The target was the catalytic light chain of smooth muscle myosin.

Target sequence: ADFSDDRITECQEAFELFDRSAEGKVFLGQVGDILRALGQNPTNGDVTKVLGNPPKEELATKQVSFSEFLPMLAQIERQTEHGSYEDFVEGLRVFDKENNGKIMGAELRHVLSTLGEKMSEEEVEESLLQGQQDPNGCIHYEEFSKYLLEG

Starting binder: SEKKVAELMDQLAAKMKELSKAQDKLEAKATKEVYKELKSLYAEIYLIILKLYKEAESKIMKRFAKNKMKQIVRELFENGIDEFEQAEKENN

Modelled complex:
């Protein structure tokens, strides 16, 4: 499909965020992240297919230009639905021990602090919670997900 | 801040490399220690992406953070971490 001039400009801008050398090329392994910056939510399998099933070693060594990238984006746009808030909610459900739609803020703080080992509970509170706890100290993670995903 | 966003992107890239190595270990041999390593890495990556989302001012970077989070969540399930956690609870 043909891209509008505005869309091409947006694609160029996203590509440039990952083109650290400014040589007009990105590594094969960066393509998936550029697609995500452009609103796509491909699986790793989707990305691997559009890249031509390259060996893992080529992800860090082989490069693609912007002109080579655009057809990959077009292919993904035809095949991939955008992700949803439900996917983000599903991830937080891993921590919902009681399966009731809530995570105790203290539990989430503890889990993230323990799993990370290098992060203090203060860093977790500042980065994640920002006053999102209800009067009982619970985080309603569907609303929390909405808060995080809405800009 | 643009400088803070760049720092977070570097941190994310470094942690994604660690995650890839841990995933290779899981494919070679699924041990309790490898699952714990994966959990720790996913928690660190999750936090970096949330900070990135908060710090990003551009629409493109915020969109990247949202969709990167969805990828990470999907991979957490695909690696069986939720199933491993459940099995640990039932065996305790």
């Amino acid at each position: 499909a043909d891209f509008s001039d505005d869309r091409i400009t947006e694609c160029q801008e996203a590509f440039e965020l990952f083109d650290r050398s400014a040589e007009g090329k990105v590594f094969l392994g960066q393509v998936g992240d550029i697609l995500r910056a452009l609103g796509q939510n491909p699986t790793n399998g989707d990305v691997t297919k559009v890249l031509g099933n390259p060996p893992k070693e080529e992800l860090a060594t082989k490069q693609v230009s912007f002109s080579e990238f655009l057809p990959m984006l077009a292919q993904i746009e035809r095949q991939t639905e955008h992700g949803s808030y439900e996917d983000f909610v599903e991830g937080l459900r891993v921590f919902d021990k009681e399966n009731n739609g809530k995570i105790m803020g203290a539990e989430l703080r503890h889990v993230l602090s323990t799993l990370g080992e290098k992060m203090s509970e203060e860093e977790v509170e500042e980065s994640l919670l920002q006053g999102q706890q209800d009067p009982n100290g619970c985080i309603h993670y569907e609303e929390f997900s909405k808060y995080l995903l809405e800009g | 801040s643009e400088k803070k966003v760049a720092e977070l992107m570097d941190q994310l890239a470094a942690k994604m490399k660690e995650l890839s190595k841990a995933q290779d270990k899981l494919e070679a041999k699924a041990t309790k220690e490898v699952y714990k390593e994966l959990k720790s890495l996913y928690a660190e990556i999750y936090l970096i992406i949330l900070k990135l989302y908060k710090e990003a001012e551009s629409k493109i970077m915020k969109r990247f953070a949202k969709n990167k989070m969805k990828q990470i969540v999907r991979e957490l399930f695909e690696n069986g971490i939720d199933e491993f956690e459940q099995a640990e609870k039932e065996n305790n």

Every structure and outcome here was computed, and none was measured in an experiment.

The first trial put glutamate in place of Lys66, on the binder's third helix. The lysine rested against the target's Leu149 and hydrogen-bonded to its backbone. The substitution was predicted to weaken binding. The variant could not be placed reliably on the target, perhaps because glutamate cannot donate that bond and brings negative charge near the target's Glu150.

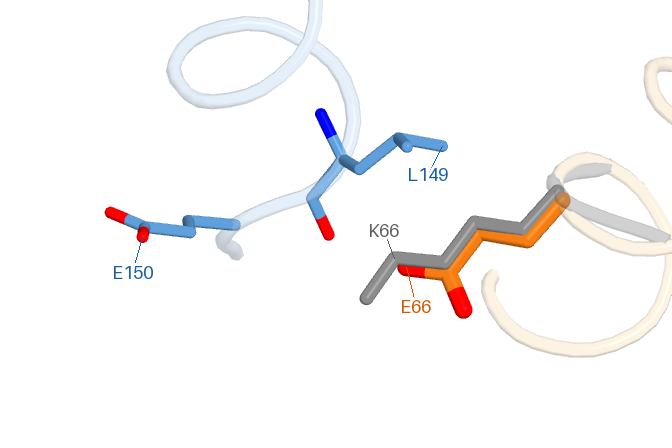
Glutamate in place of Lys66, overlaid on the earlier pose, with the old side chain gray, the new one orange and the target's Leu149 and Glu150 blue. Only one of the repeated predictions is pictured each time, with dashes for its possible hydrogen bonds; the text goes by what most predictions agree on, which may be fewer bonds.

Trial 2 combined leucine in place of Tyr46, glutamine in place of Met69 and arginine in place of Lys70. Tyr46 had no stable contact, Met69 grazed the target's Phe88, and Lys70 lay against its Asn41 and Ser84. Predicted affinity was higher, and this variant became the running best. The binder shifted, with Arg70 keeping the lysine's partners and neither Leu46 nor Gln69 holding a contact. No single substitution could be credited.

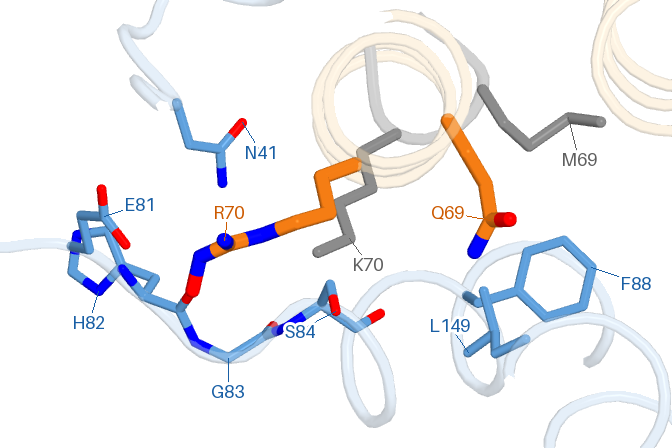
Arginine in place of Lys70 and glutamine in place of Met69, near the target's Asn41, Ser84 and Phe88.

Trial 3 tested tyrosine in place of Phe77, a third-helix residue with no lasting target contact in the running best. The result was a predicted loss. The modelled pose became uncertain, and the contacts did not reveal why one added hydroxyl should matter.

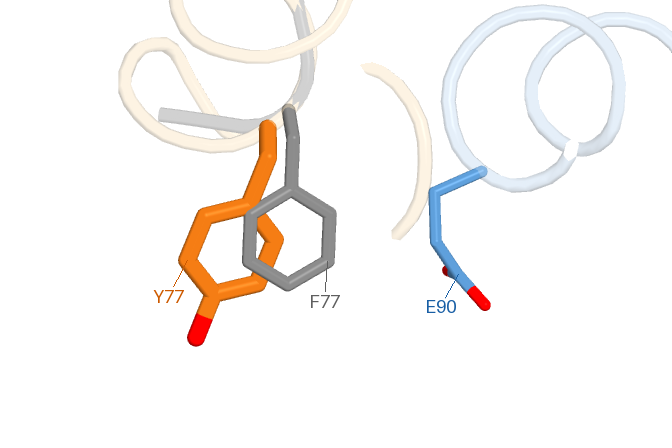
Tyrosine in place of Phe77, overlaid on the earlier pose near the target's Glu90.

In trial 4, isoleucine in place of Lys54 removed a charge from the binder's second helix, where the lysine had no consistent partner on the target. This was expected to hurt. No dependable pose emerged, and there was no lost contact to account for it.

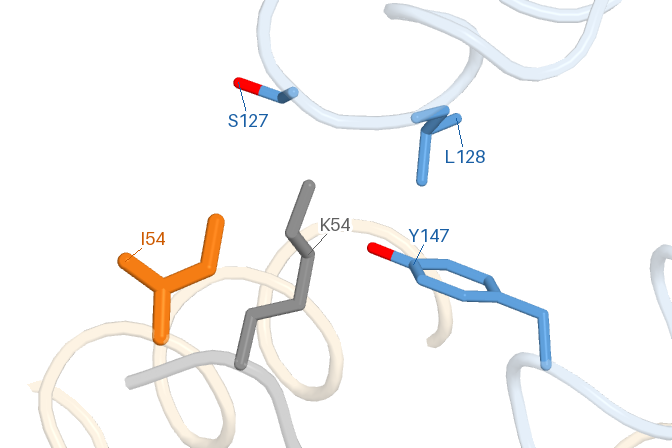
Isoleucine in place of Lys54, near the target's Ser127, Leu128 and Tyr147.

Trial 5 introduced tyrosine in place of Phe64, whose ring sat on the third helix against the target's Phe18, Asp33 and Ala37. It was predicted to impair binding, although tyrosine kept those contacts and added a hydrogen bond to Asp33. That bond may not have repaid the cost of taking a hydroxyl out of water and into a partly nonpolar site.

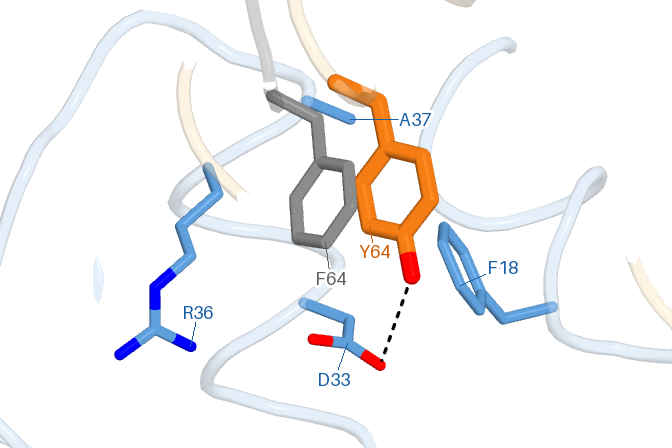
Tyrosine in place of Phe64, beside the target's Phe18, Asp33, Arg36 and Ala37.

Trial 6 put methionine in place of Phe64, exchanging the same ring for a flexible nonpolar chain. Predicted affinity was far lower, and the pose was unreliable. Hydrophobicity alone seemed insufficient, suggesting that the flat, rigid shape of phenylalanine mattered.

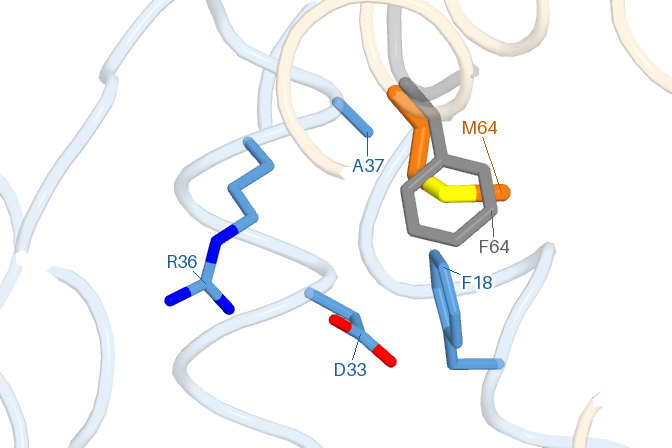
Methionine in place of Phe64, overlaid on the earlier pose by the target's Phe18, Asp33 and Ala37.

Trial 7 brought glutamate in place of Ala13, methionine in place of Gln69 and lysine in place of Arg70. Of the old residues, only Arg70 held contacts, with the target's Asn41 and Ser84. Together these gave a predicted loss. In a shifted pose, Glu13 brushed the target's Arg20, Met69 brushed Phe88, and Lys70 met Asn41 and Leu149. Undoing two earlier substitutions may have removed their benefit, but Glu13 could also have been responsible.

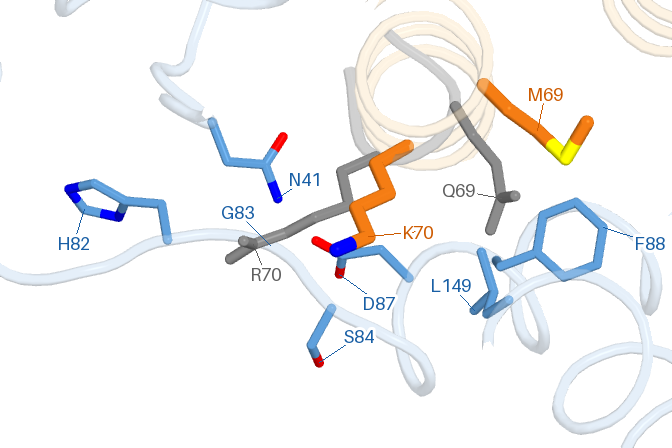
Lysine in place of Arg70 and methionine in place of Gln69, near the target's Asn41, Phe88 and Leu149.

Trial 8 grouped aspartate in place of Glu44, tyrosine in place of Phe64 and threonine in place of Val73. Glu44 had no regular partner, Phe64 occupied its site by the target's Phe18, and Val73 leaned on the target's Phe88. The set was predicted to weaken binding. As the binder moved, Tyr64 again bonded to Asp33, Asp44 and Thr73 made only glancing contacts, and the binder's Tyr53 reached the target's Leu148 and Leu149. Tyr64 had been unfavorable alone and plausibly contributed here.

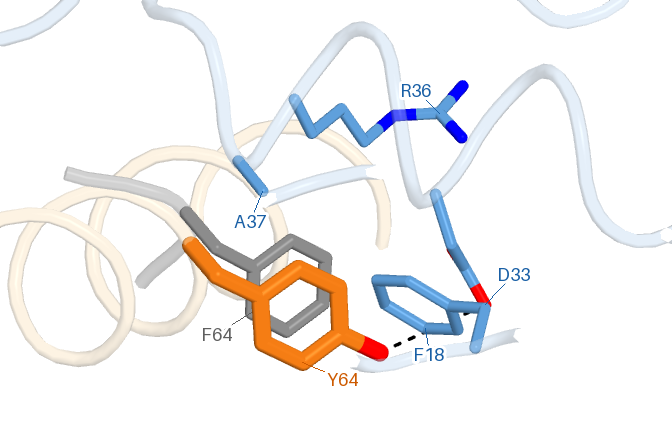
Tyrosine in place of Phe64, among the target's Phe18, Asp33, Arg36 and Ala37.

Trial 9 used aspartate in place of Ser40, a second-helix residue that only skimmed the target's Leu115. The substitution was expected to help and joined the running best. Asp40 settled against the target's Lys118, while the binder's Arg74 gained a hydrogen bond to the backbone of the target's Leu148. A negative side chain probably suited the neighboring positive lysine, though the two formed no modelled salt bridge.

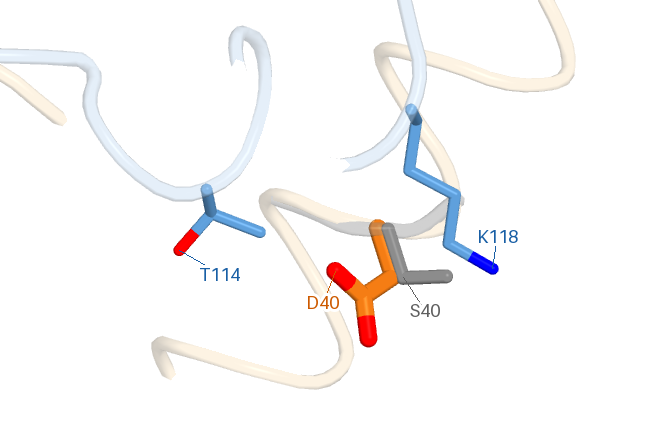
Aspartate in place of Ser40, near the target's Thr114 and Lys118, with the old binder overlaid on the new pose.

Trial 10 put proline in place of Phe64, which still lay against the target's Phe18, Asp33 and Ala37. A large predicted loss followed. The binder adopted a different pose in which Pro64 held no contact. Proline removed the aromatic ring and, lacking a backbone amide hydrogen, probably disturbed the helix too.

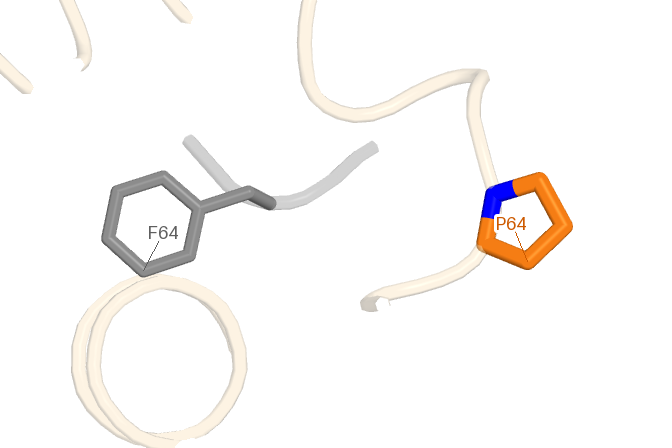
Proline in place of Phe64, with the old binder overlaid on the new pose.

Trial 11 examined histidine in place of Arg70. By then the arginine lay against the target's Asn41, Tyr147 and Leu148 and hydrogen-bonded to the backbone of Tyr147 and Glu150. Predicted affinity was much lower. His70 bonded to the backbone of Ser84 instead, and in the shifted pose the binder's Leu47, Leu50 and Lys54 lost contacts with the target's Glu123 and Glu126. The shorter, mostly neutral histidine probably could not match arginine's reach and hydrogen bonding.

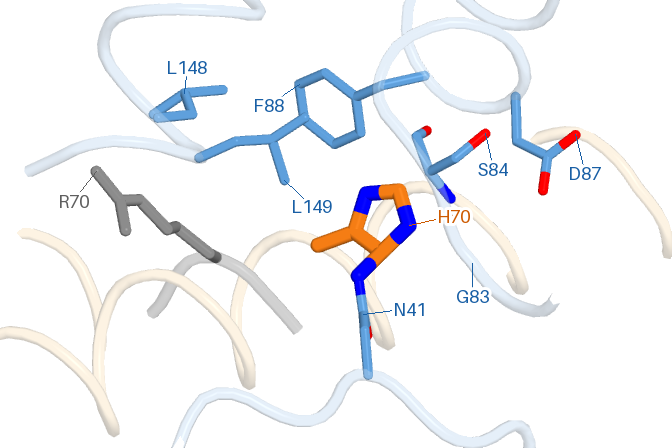
Histidine in place of Arg70, near the target's Asn41, Ser84, Phe88 and Leu149.

In trial 12, tryptophan in place of Ile60 enlarged a third-helix side chain nestled against the target's Glu13, Ala14 and Leu17. This was predicted to impair binding severely. Trp60 kept those partners, reached Glu10 and Leu38, and hydrogen-bonded to Glu13. However, the binder's Arg63 lost its salt bridge to Glu10, its bond to the backbone of Ala37 and its packing with Leu38. The bulky ring apparently made its contacts at a neighbor's expense.

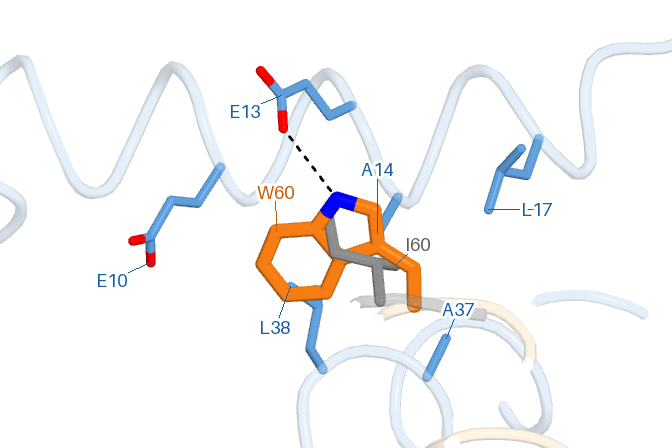
Tryptophan in place of Ile60, among the target's Glu10, Glu13, Ala14, Leu17 and Leu38.

Trial 13 combined tyrosine in place of Ile60, lysine in place of Phe64 and methionine in place of Lys66. Ile60 and Phe64 covered the patch around the target's Leu17 and Phe18, while Lys66 only grazed its Gln130 and Tyr147. The predicted loss was large. The binder sat differently, and none of the new residues held a contact. Altering both nonpolar anchors was a likely cause, though the individual effects could not be separated.

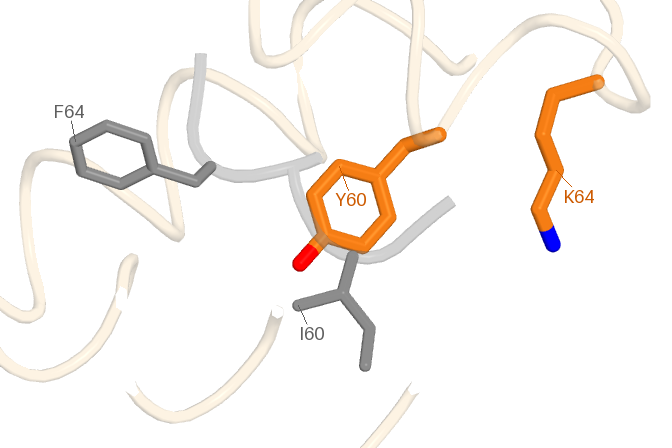
Tyrosine in place of Ile60 and lysine in place of Phe64, with the old binder overlaid on the new pose.

Trial 14 put leucine in place of Gly80, late in the third helix, where glycine had no stable target contact. It was predicted to strengthen binding greatly, and the variant became the running best. Leu80 packed against the target's Leu112, and the binder's Lys36, Ile81 and Phe84 gained contacts with the target's Thr114, Leu92 and Val94, respectively. Leucine probably filled a nonpolar gap and, favoring helices more than glycine does, may have steadied the surrounding turns.

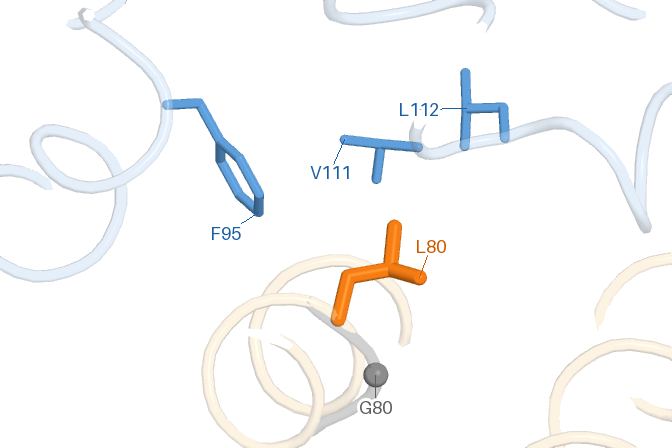
Leucine in place of Gly80, beside the target's Phe95, Val111 and Leu112.

Trial 15 tested leucine in place of Met9, which touched the target's Phe18 from the first helix. Predicted affinity was essentially unchanged, and methionine stayed. Leu9 did not keep that contact. Elsewhere, the binder's Leu76 gained the target's Leu128, while its Leu50 and Gln69 each lost an interaction. Either the Met9 contact contributed little or these changes balanced out.

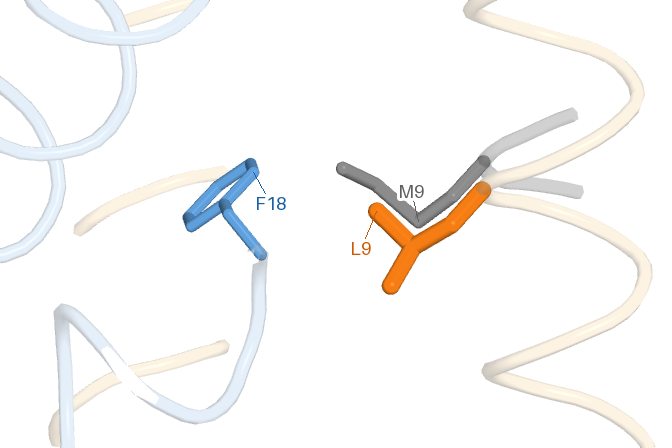
Leucine in place of Met9, near the target's Phe18.

Trial 16 introduced glutamine in place of Asp24, a first-helix residue salt-bridged to the target's Lys56. The predicted effect was neutral, and aspartate was retained. Gln24 only brushed the lysine, so the bridge seemed to be worth little, as is common for charge pairs exposed to water.

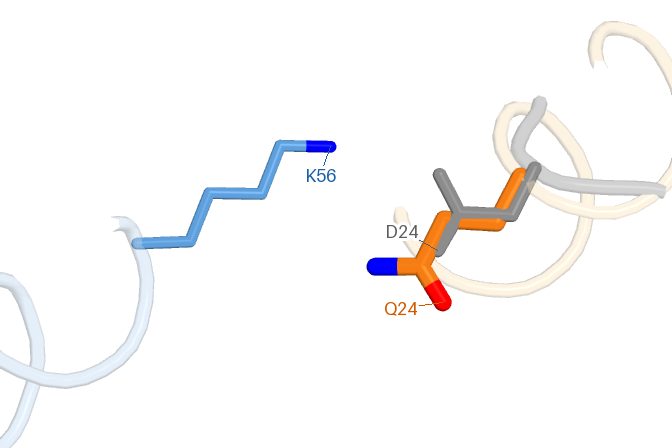
Glutamine in place of Asp24, near the target's Lys56.

The best design overall came from trial 14 and carried Asp40, Leu46, Gln69, Arg70 and Leu80. Its modelled interface was confident, and its predicted affinity was far higher than that of the starting binder.

Final binder: SEKKVAELMDQLAAKMKELSKAQDKLEAKATKEVYKELKDLYAEILLIILKLYKEAESKIMKRFAKNKQRQIVRELFENLIDEFEQAEKENN

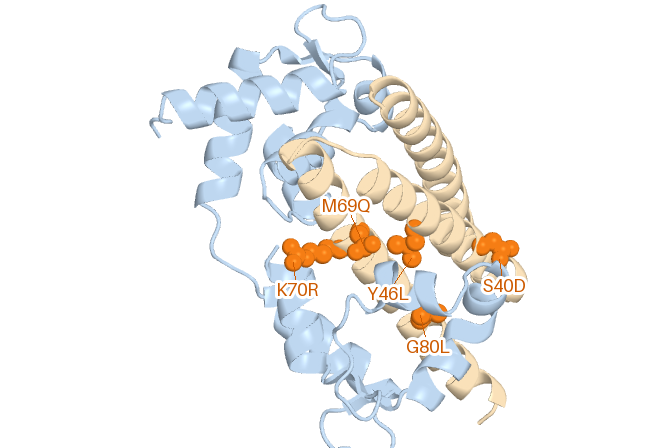
The final complex, with the target pale blue, the binder pale orange and the side chains that differ from the start as orange spheres.

For this target, the predictions favored a binder whose third helix covered two largely nonpolar patches. At one, around the target's Ala14, Leu17, Phe18 and Ala37, they favored phenylalanine at binder position 64 and a compact isoleucine at 60, leaving Arg63 room to pair with the target's Glu10. At the other, around the target's Phe88, Leu92, Phe95 and Leu112, they favored leucine at 80, flanked by the binder's Phe77, Ile81 and Phe84. Between the patches, a long hydrogen-bond donor, Arg70, suited the backbone near the target's C terminus, while on the second helix an acidic residue at 40 suited the target's Lys118.

The predictions disfavored a bulky ring at binder position 60, every tested replacement of Phe64, histidine at 70, glutamate at 66, tyrosine at 77 and isoleucine at 54. Positions 9 and 24 tolerated the conservative substitutions tried. Added contacts were no guarantee of a predicted gain, particularly when they cost a neighboring residue its own.